An arginine sits at the end of a helix in the target, a bacterial DUF2007 domain-containing protein, with its long, charged side chain beside a patch of leucine, valine and alanine. This was the surface faced by a 77-residue helical minibinder. All structures and binding changes described here were predicted by computer, and none was measured in the lab.

Target sequence: MSELVLIKNFPNRAFAEQAQKVLEARQIPSVLKSPDTGIFGTSSVSVASGVDLYVDEENSQKAAELLNALYDGI

Starting binder: PSKEEMVAFGKRLFNKLLARVMALPLSDSKIIRLLKVVVKYFKKLMAMVENDEPVGEEEFEREADEELNRLIAKLQQ

Folding the sequences together gives this model.
Amino acid sequence: MSELVLIKNFPNRAFAEQAQKVLEARQIPSVLKSPDTGIFGTSSVSVASGVDLYVDEENSQKAAELLNALYDGI
Amino acid sequence: PSKEEMVAFGKRLFNKLLARVMALPLSDSKIIRLLKVVVKYFKKLMAMVENDEPVGEEEFEREADEELNRLIAKLQQ
């Protein structure tokens, strides 16, 4: 299993979920995560910082190029 | 309609248009051009929701369909 790398932060979950569907349609698996500070994962950490999208390192360049082209200005 | 209902409409429209584009027998580069239109309309909807602008669902969907149809026709020439 390759290492997951962050390729894009989206302002809300709706955009992140749609990007994930686009990647899935292009046969690129992905994972969504809310950012946190790593302080034992407490739910009191702000989730308003958006949603992070991760892909396997081997797909990272292809996925980032696609999403940056599609979600310009996001 | 509420902001949540408008976002739900946008998600349904996005999924419908995505499925339509991915079923087309076109090259990767042409598919990507069509996906830019699909994403453009979702971005437009989310901006209208954020700005409390009214969204007519039938009119919005018709506009998205028409732009997509025009590009599909151009790409199939």

That arginine, the target's Arg26, began in a salt bridge with binder Asp28. The binder's first helix ran along the target from Ala14 to Ala25, while its second covered the target's Leu66, Ala69, Leu70 and Tyr71 and reached Phe15 at the far end. Each variant made several substitutions in the binder and was compared with the parent sequence, meaning the best design up to that point.

The first variant put alanine in place of Ile31, valine in place of Ile32 and leucine in place of Phe42. Computed binding went down sharply. Binder Phe42 had rested against the target's Ala14, Phe15 and Gln18, and leucine no longer reached Ala14. Valine only grazed the target's Leu66, where isoleucine had packed, and alanine gave up a faint contact with target Arg26. All three side chains had shrunk, probably leaving the interface underfilled.

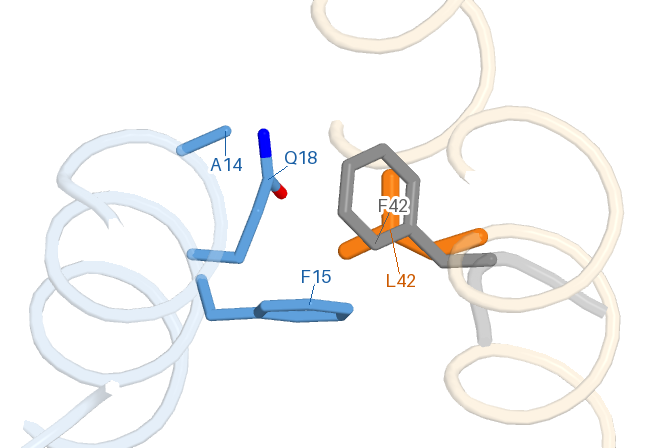
Leucine in place of binder Phe42 near target Ala14, Phe15 and Gln18, with the old side chain gray, the new one orange and target residues blue. Here and below, any dashes link polar atoms that lie close in one sampled model; the text goes by what most predictions agree on, which may be fewer bonds.

With proline in place of Ala19, lysine in place of Ile31 and threonine in place of Ile32, computed binding went up. Threonine traded packing against the target's Leu66 for a hydrogen bond to its Arg26, while binder Asp28 swapped its salt bridge to that arginine for packing and a backbone hydrogen bond. The proline made no lasting contact, and the lysine only brushed the arginine. A small hydroxyl-bearing residue plausibly suited this polar edge, though it was not tested alone. This variant became the parent sequence.

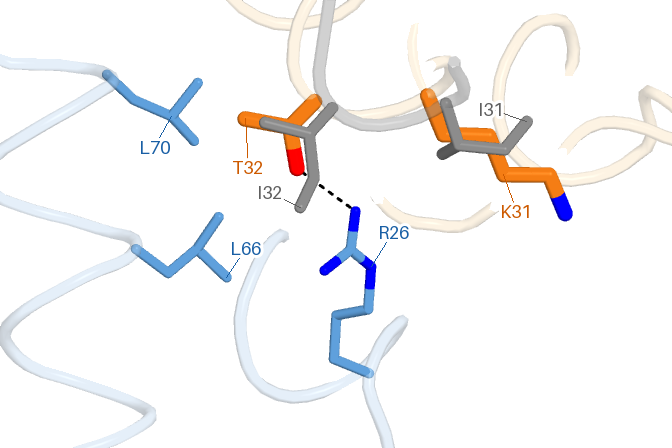
Threonine in place of binder Ile32 and lysine in place of Ile31, with target Arg26, Leu66 and Leu70.

Next came asparagine in place of Asp28, histidine in place of Lys31 and tryptophan in place of Val39, and the predicted effect was negative. The first two kept their predecessors' contacts. Tryptophan held on to the target's Leu70 and Tyr71 and spread onto its Phe15, Gln18 and Ala19. Touching more of the target brought no overall benefit, perhaps because the large ring crowded a space that valine already fitted.

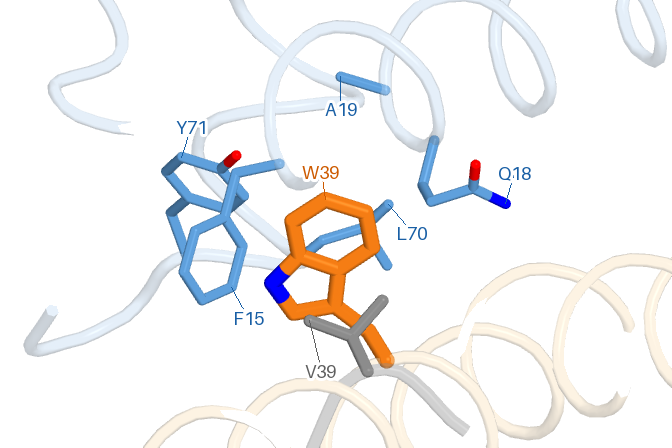
Tryptophan in place of binder Val39, among target Phe15, Gln18, Ala19, Leu70 and Tyr71.

Serine in place of Gly10, methionine in place of Asn15, isoleucine in place of Thr32 and leucine in place of Met46 sent computed binding far down. Hydrogen bonds gave way to nonpolar packing at binder position 15, against target Lys21, and at position 32, which left target Arg26 for Leu66. Binder Asp28 also let go of the arginine. Leucine still met the target's Phe15, and serine had no stable contact. Stripping polar partners from charged target residues was a likely cost.

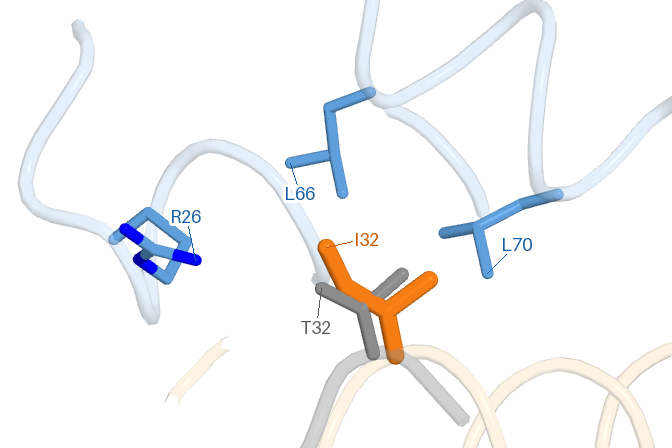
Isoleucine in place of binder Thr32, beside target Arg26, Leu66 and Leu70.

Another variant combined glutamine in place of Met22, tyrosine in place of Asp28, phenylalanine in place of Val39 and methionine in place of Lys43. The predicted effect was strongly negative. Glutamine and tyrosine both hydrogen-bonded to target Arg26, but methionine had no amino group to continue the lysine's bond to the backbone of target Asp72. Phenylalanine reached over to the target's Gln18 and Ala19, and binder Leu35 came away from target Leu70, hinting that the ring disturbed the packing nearby.

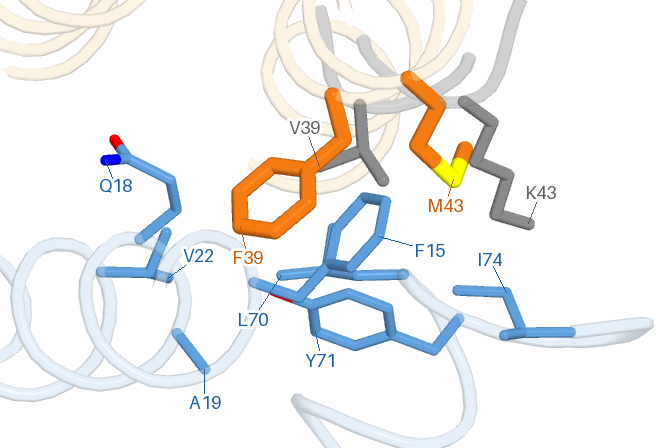
Methionine in place of binder Lys43 and phenylalanine in place of Val39, with target Phe15, Gln18, Ala19, Leu70, Tyr71 and Ile74.

Isoleucine in place of Leu18, isoleucine in place of Val39 and leucine in place of Phe42 brought computed binding down steeply. The binder could no longer be placed reliably, so its new contacts were unknown. The original residues had packed against the target's Lys21, its Leu70 and Tyr71, and the patch around its Phe15, respectively. Since all the replacements were hydrophobic, shape seemed to matter as well as greasiness.

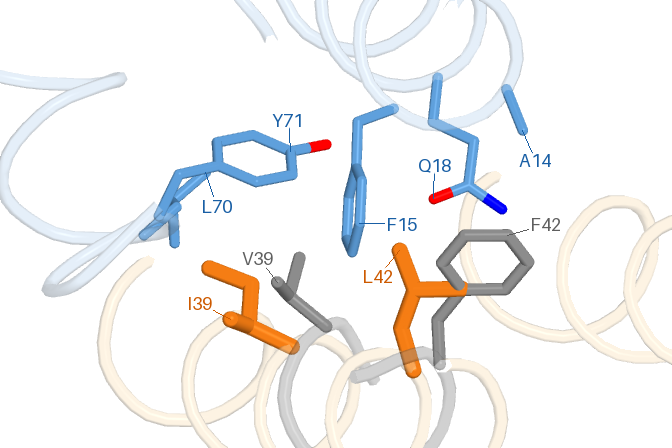
Leucine in place of binder Phe42 and isoleucine in place of Val39, laid onto the parent's pose near target Ala14, Phe15, Gln18, Leu70 and Tyr71.

Alanine in place of Glu4, aspartate in place of Glu5, glutamate in place of Met22 and glutamate in place of Arg33 left computed binding essentially unchanged. Of these, only position 22 touched the target, where glutamate kept methionine's contact with Ala25 and added a salt bridge to Arg26. Meanwhile binder Asp28 lost its backbone bond to that arginine and binder Lys36 slipped off target Leu70, so gains and losses may have cancelled. The parent sequence was retained.

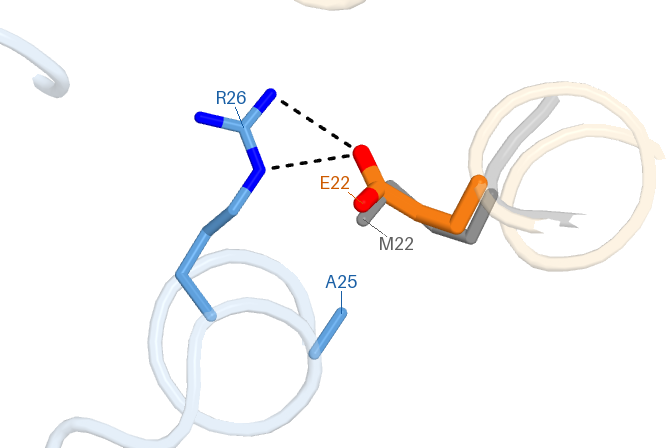
Glutamate in place of binder Met22, next to target Ala25 and Arg26.

The predicted effect of tyrosine in place of Asn15, tryptophan in place of Met22 and tyrosine in place of Thr32 was large and negative. The rings all found target surface, on Lys21, on Ala25 and Arg26, and on Leu66, respectively. However, the hydrogen bonds from binder Asn15 and Thr32 disappeared, as did the hold of binder Asp28 on the arginine. Aromatic bulk appeared to be a poor exchange for those polar contacts.

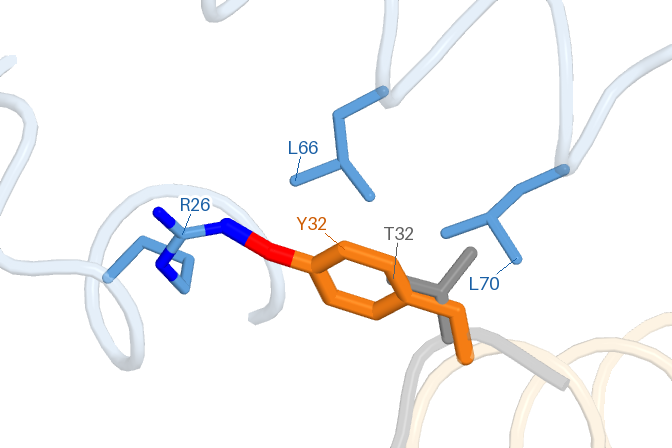
Tyrosine in place of binder Thr32, with target Arg26, Leu66 and Leu70.

Lysine in place of Met6, alanine in place of Pro19 and isoleucine in place of Arg20 had a neutral predicted effect. None of these positions held a lasting contact with the target before or after. Removing the proline at no apparent cost suggested that it had not driven the earlier gain, but these substitutions were not carried forward.

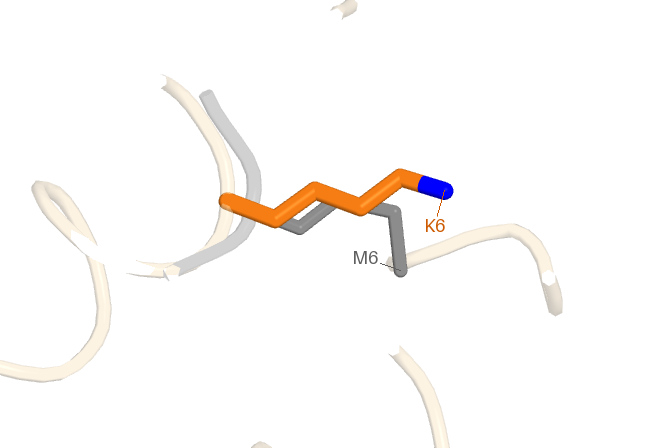
Lysine in place of binder Met6, with no target residue close enough to be drawn.

A variant with valine in place of Thr32, arginine in place of Lys43 and isoleucine in place of Met46 saw computed binding go down. The new arginine preserved the lysine's contacts, including the bond to the backbone of target Asp72, and isoleucine stayed on target Phe15. The clearest local change was at position 32. Valine is about the size of threonine but lacks its hydroxyl, and the hydrogen bond to target Arg26 was lost, making this a plausible contributor.

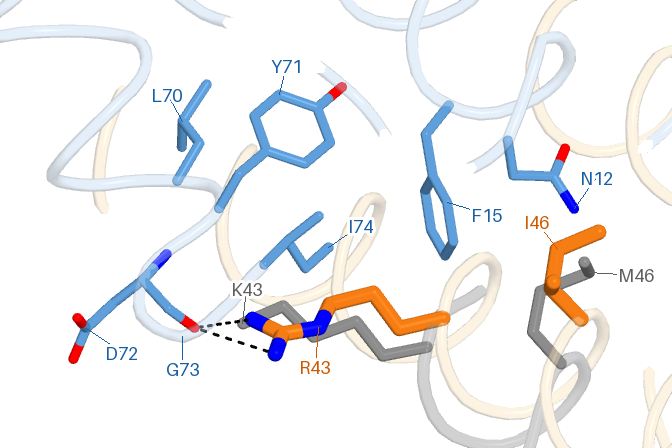
Arginine in place of binder Lys43 and isoleucine in place of Met46, near target Phe15, Tyr71, Asp72 and Ile74.

Proline in place of Asp28, valine in place of Lys36, tyrosine in place of Val39 and alanine in place of Phe42 had a strongly negative predicted effect. No dependable arrangement of the complex emerged. In the parent sequence, these residues had spanned the site from the target's Arg26, past Ala69, Leu70 and Tyr71, to Phe15. Losing the ring at position 42 could have opened a cavity, though any of the four might have been responsible.

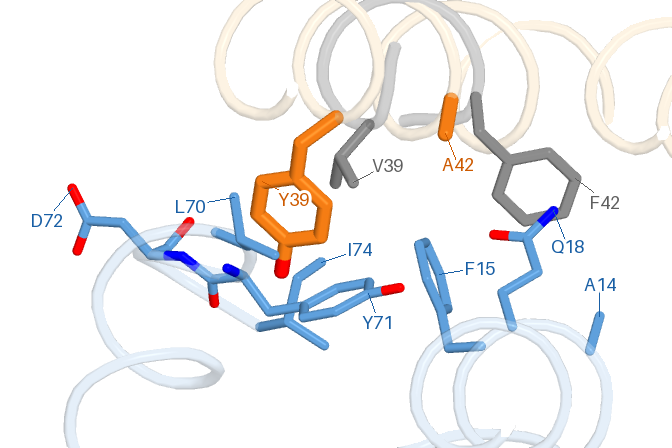
Tyrosine in place of binder Val39 and alanine in place of Phe42, laid onto the parent's pose near target Ala14, Phe15, Gln18, Leu70 and Tyr71.

Then came leucine in place of Gly10, tryptophan in place of Met22 and histidine in place of Phe42. Computed binding dropped a long way. Histidine kept a ring against the target's Phe15 but lost its Ala14 and Gln18, suggesting that a smaller, more polar ring covered this patch poorly. Leucine merely skimmed target Ala14. Tryptophan again lay on the target's Ala25 and Arg26, and again binder Asp28 lost its backbone bond.

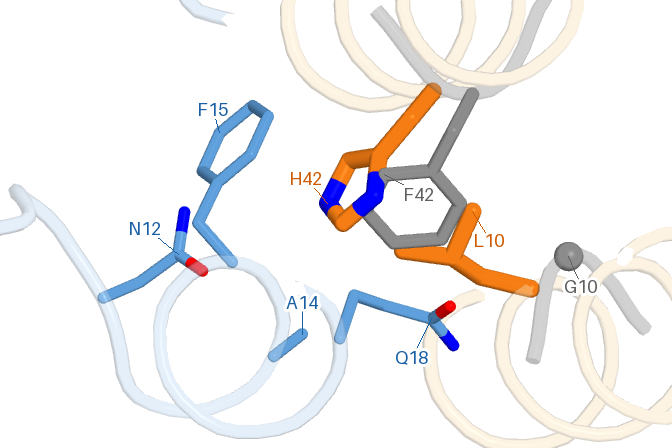
Histidine in place of binder Phe42 and leucine in place of Gly10, with target Asn12, Ala14, Phe15 and Gln18.

Aspartate in place of Gly10, isoleucine in place of Phe14, aspartate in place of Asn15 and glutamine in place of Leu35 also went in together, and the predicted effect was heavily negative. Asp15 formed a salt bridge with target Lys21, and Gln35 hydrogen-bonded to target Arg26 as binder Asp28 withdrew. Positions 10 and 14 stayed by target Gln18. The contacts did not readily explain the drop, although setting a polar amide against the target's Leu70 may have been costly.

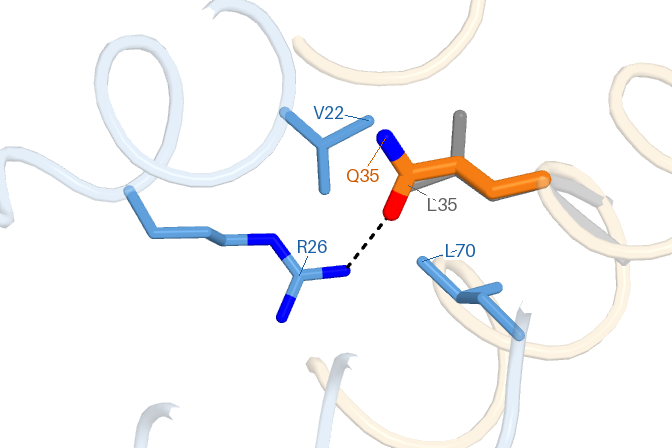
Glutamine in place of binder Leu35, among target Val22, Arg26 and Leu70.

With serine in place of Lys11, isoleucine in place of Phe14, phenylalanine in place of Met22 and methionine in place of Val39, computed binding went down by a wide margin. The binder's position was too uncertain to read contacts from. The old side chains had met the target at Ala14, Gln18, Ala25, and Leu70 with Tyr71, so both binding helices had been altered at once and no single cause could be identified.

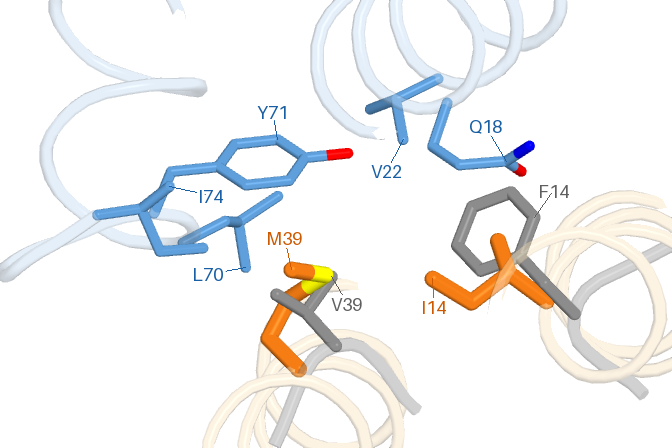
Methionine in place of binder Val39 and isoleucine in place of Phe14, laid onto the parent's pose near target Gln18, Val22, Leu70 and Tyr71.

Leucine in place of Phe14, valine in place of Thr32 and glutamine in place of Lys43 produced a large fall in computed binding. Leucine still packed against target Gln18 and also met Lys21, but valine again could not hydrogen-bond to target Arg26. Glutamine, shorter than lysine and uncharged, kept the target's Phe15 while losing Ile74 and the backbone of Asp72. Polar anchors had gone from both ends of the binder's second helix, which probably contributed.

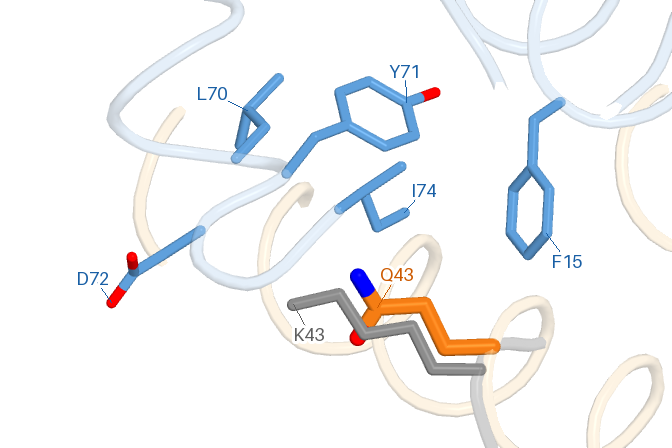
Glutamine in place of binder Lys43, with target Phe15, Tyr71, Asp72 and Ile74.

For asparagine in place of Leu17, isoleucine in place of Arg20 and alanine in place of Glu66, the predicted effect was positive. None made a lasting contact with the target in either form, so the contacts offered no explanation. An influence on the binder's own fold was possible, and Ile20 had already appeared in a neutral variant. All three substitutions entered the parent sequence.

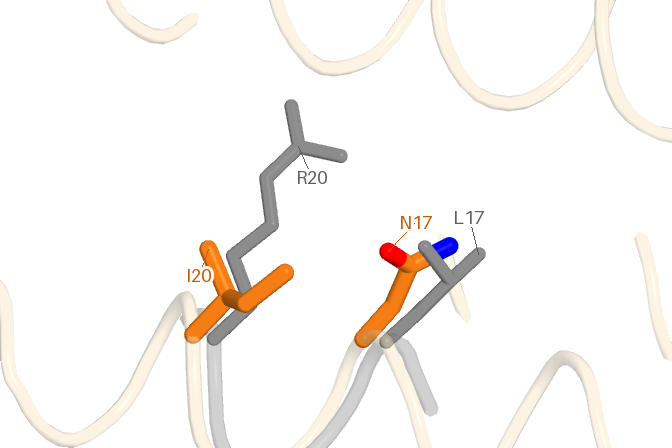
Asparagine in place of binder Leu17 and isoleucine in place of Arg20, with no target residue near enough to be drawn.

Alanine in place of Glu4, isoleucine in place of Val7, glutamate in place of Met22 and isoleucine in place of Leu45 raised computed binding. Glutamate again packed on target Ala25 and formed a salt bridge with Arg26, while binder Asp28 lost its backbone bond. Along the first helix, binder Lys11 and Asn15 picked up target Gln18, and binder Leu18 reached target Ala25. Position 7 still only grazed target Ala14, and positions 4 and 45 stayed out of contact. Since Ala4 and Glu22 had also featured in a neutral variant, the salt bridge could not take sole credit. All four were kept.

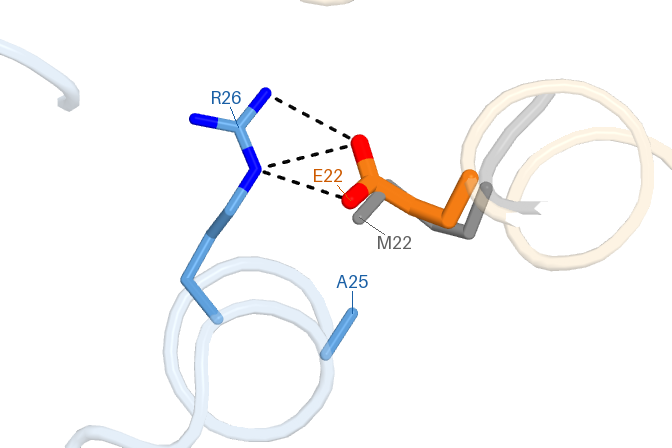
Glutamate in place of binder Met22, beside target Ala25 and Arg26.

That last variant was the best overall, with a confidently modelled interface and computed binding far above that of the starting design.

Final binder: PSKAEMIAFGKRLFNKNLPIVEALPLSDSKKTRLLKVVVKYFKKIMAMVENDEPVGEEEFEREADAELNRLIAKLQQ

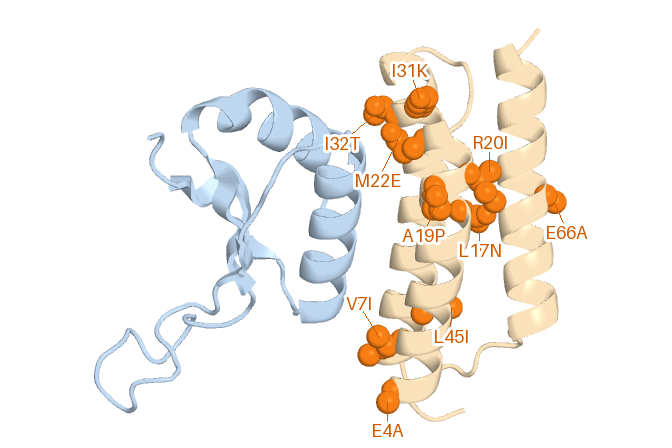
The final complex, with the target pale blue, the binder pale orange and side chains that differ from the start shown as orange spheres.

The predictions favored a closely fitted hydrophobic center, although grouped substitutions left each position's role an inference. On the binder, that meant phenylalanine at 42 against the target's Ala14, Phe15 and Gln18, with Met46 alongside, and phenylalanine at 14 over the target's Gln18 and Val22. It also meant leucine at 18 along the target's first helix, and Leu35, the long stem of Lys36 and a compact Val39 around target Leu70.

At the edges, the predictions favored polar partners: threonine at binder position 32 and glutamate at 22 for target Arg26, lysine at 11 for target Glu17, and asparagine at 15 by the target's Gln18 and Lys21. Position 43 called for a long, positively charged side chain able to lie along the target's Phe15 and Ile74 and bond to its Asp72 backbone. Computed binding went down in every variant that shrank binder Phe42 or Phe14, enlarged Val39, replaced Gly10, put an aromatic ring at 22, or swapped out Thr32 or Lys43, making those the changes to avoid.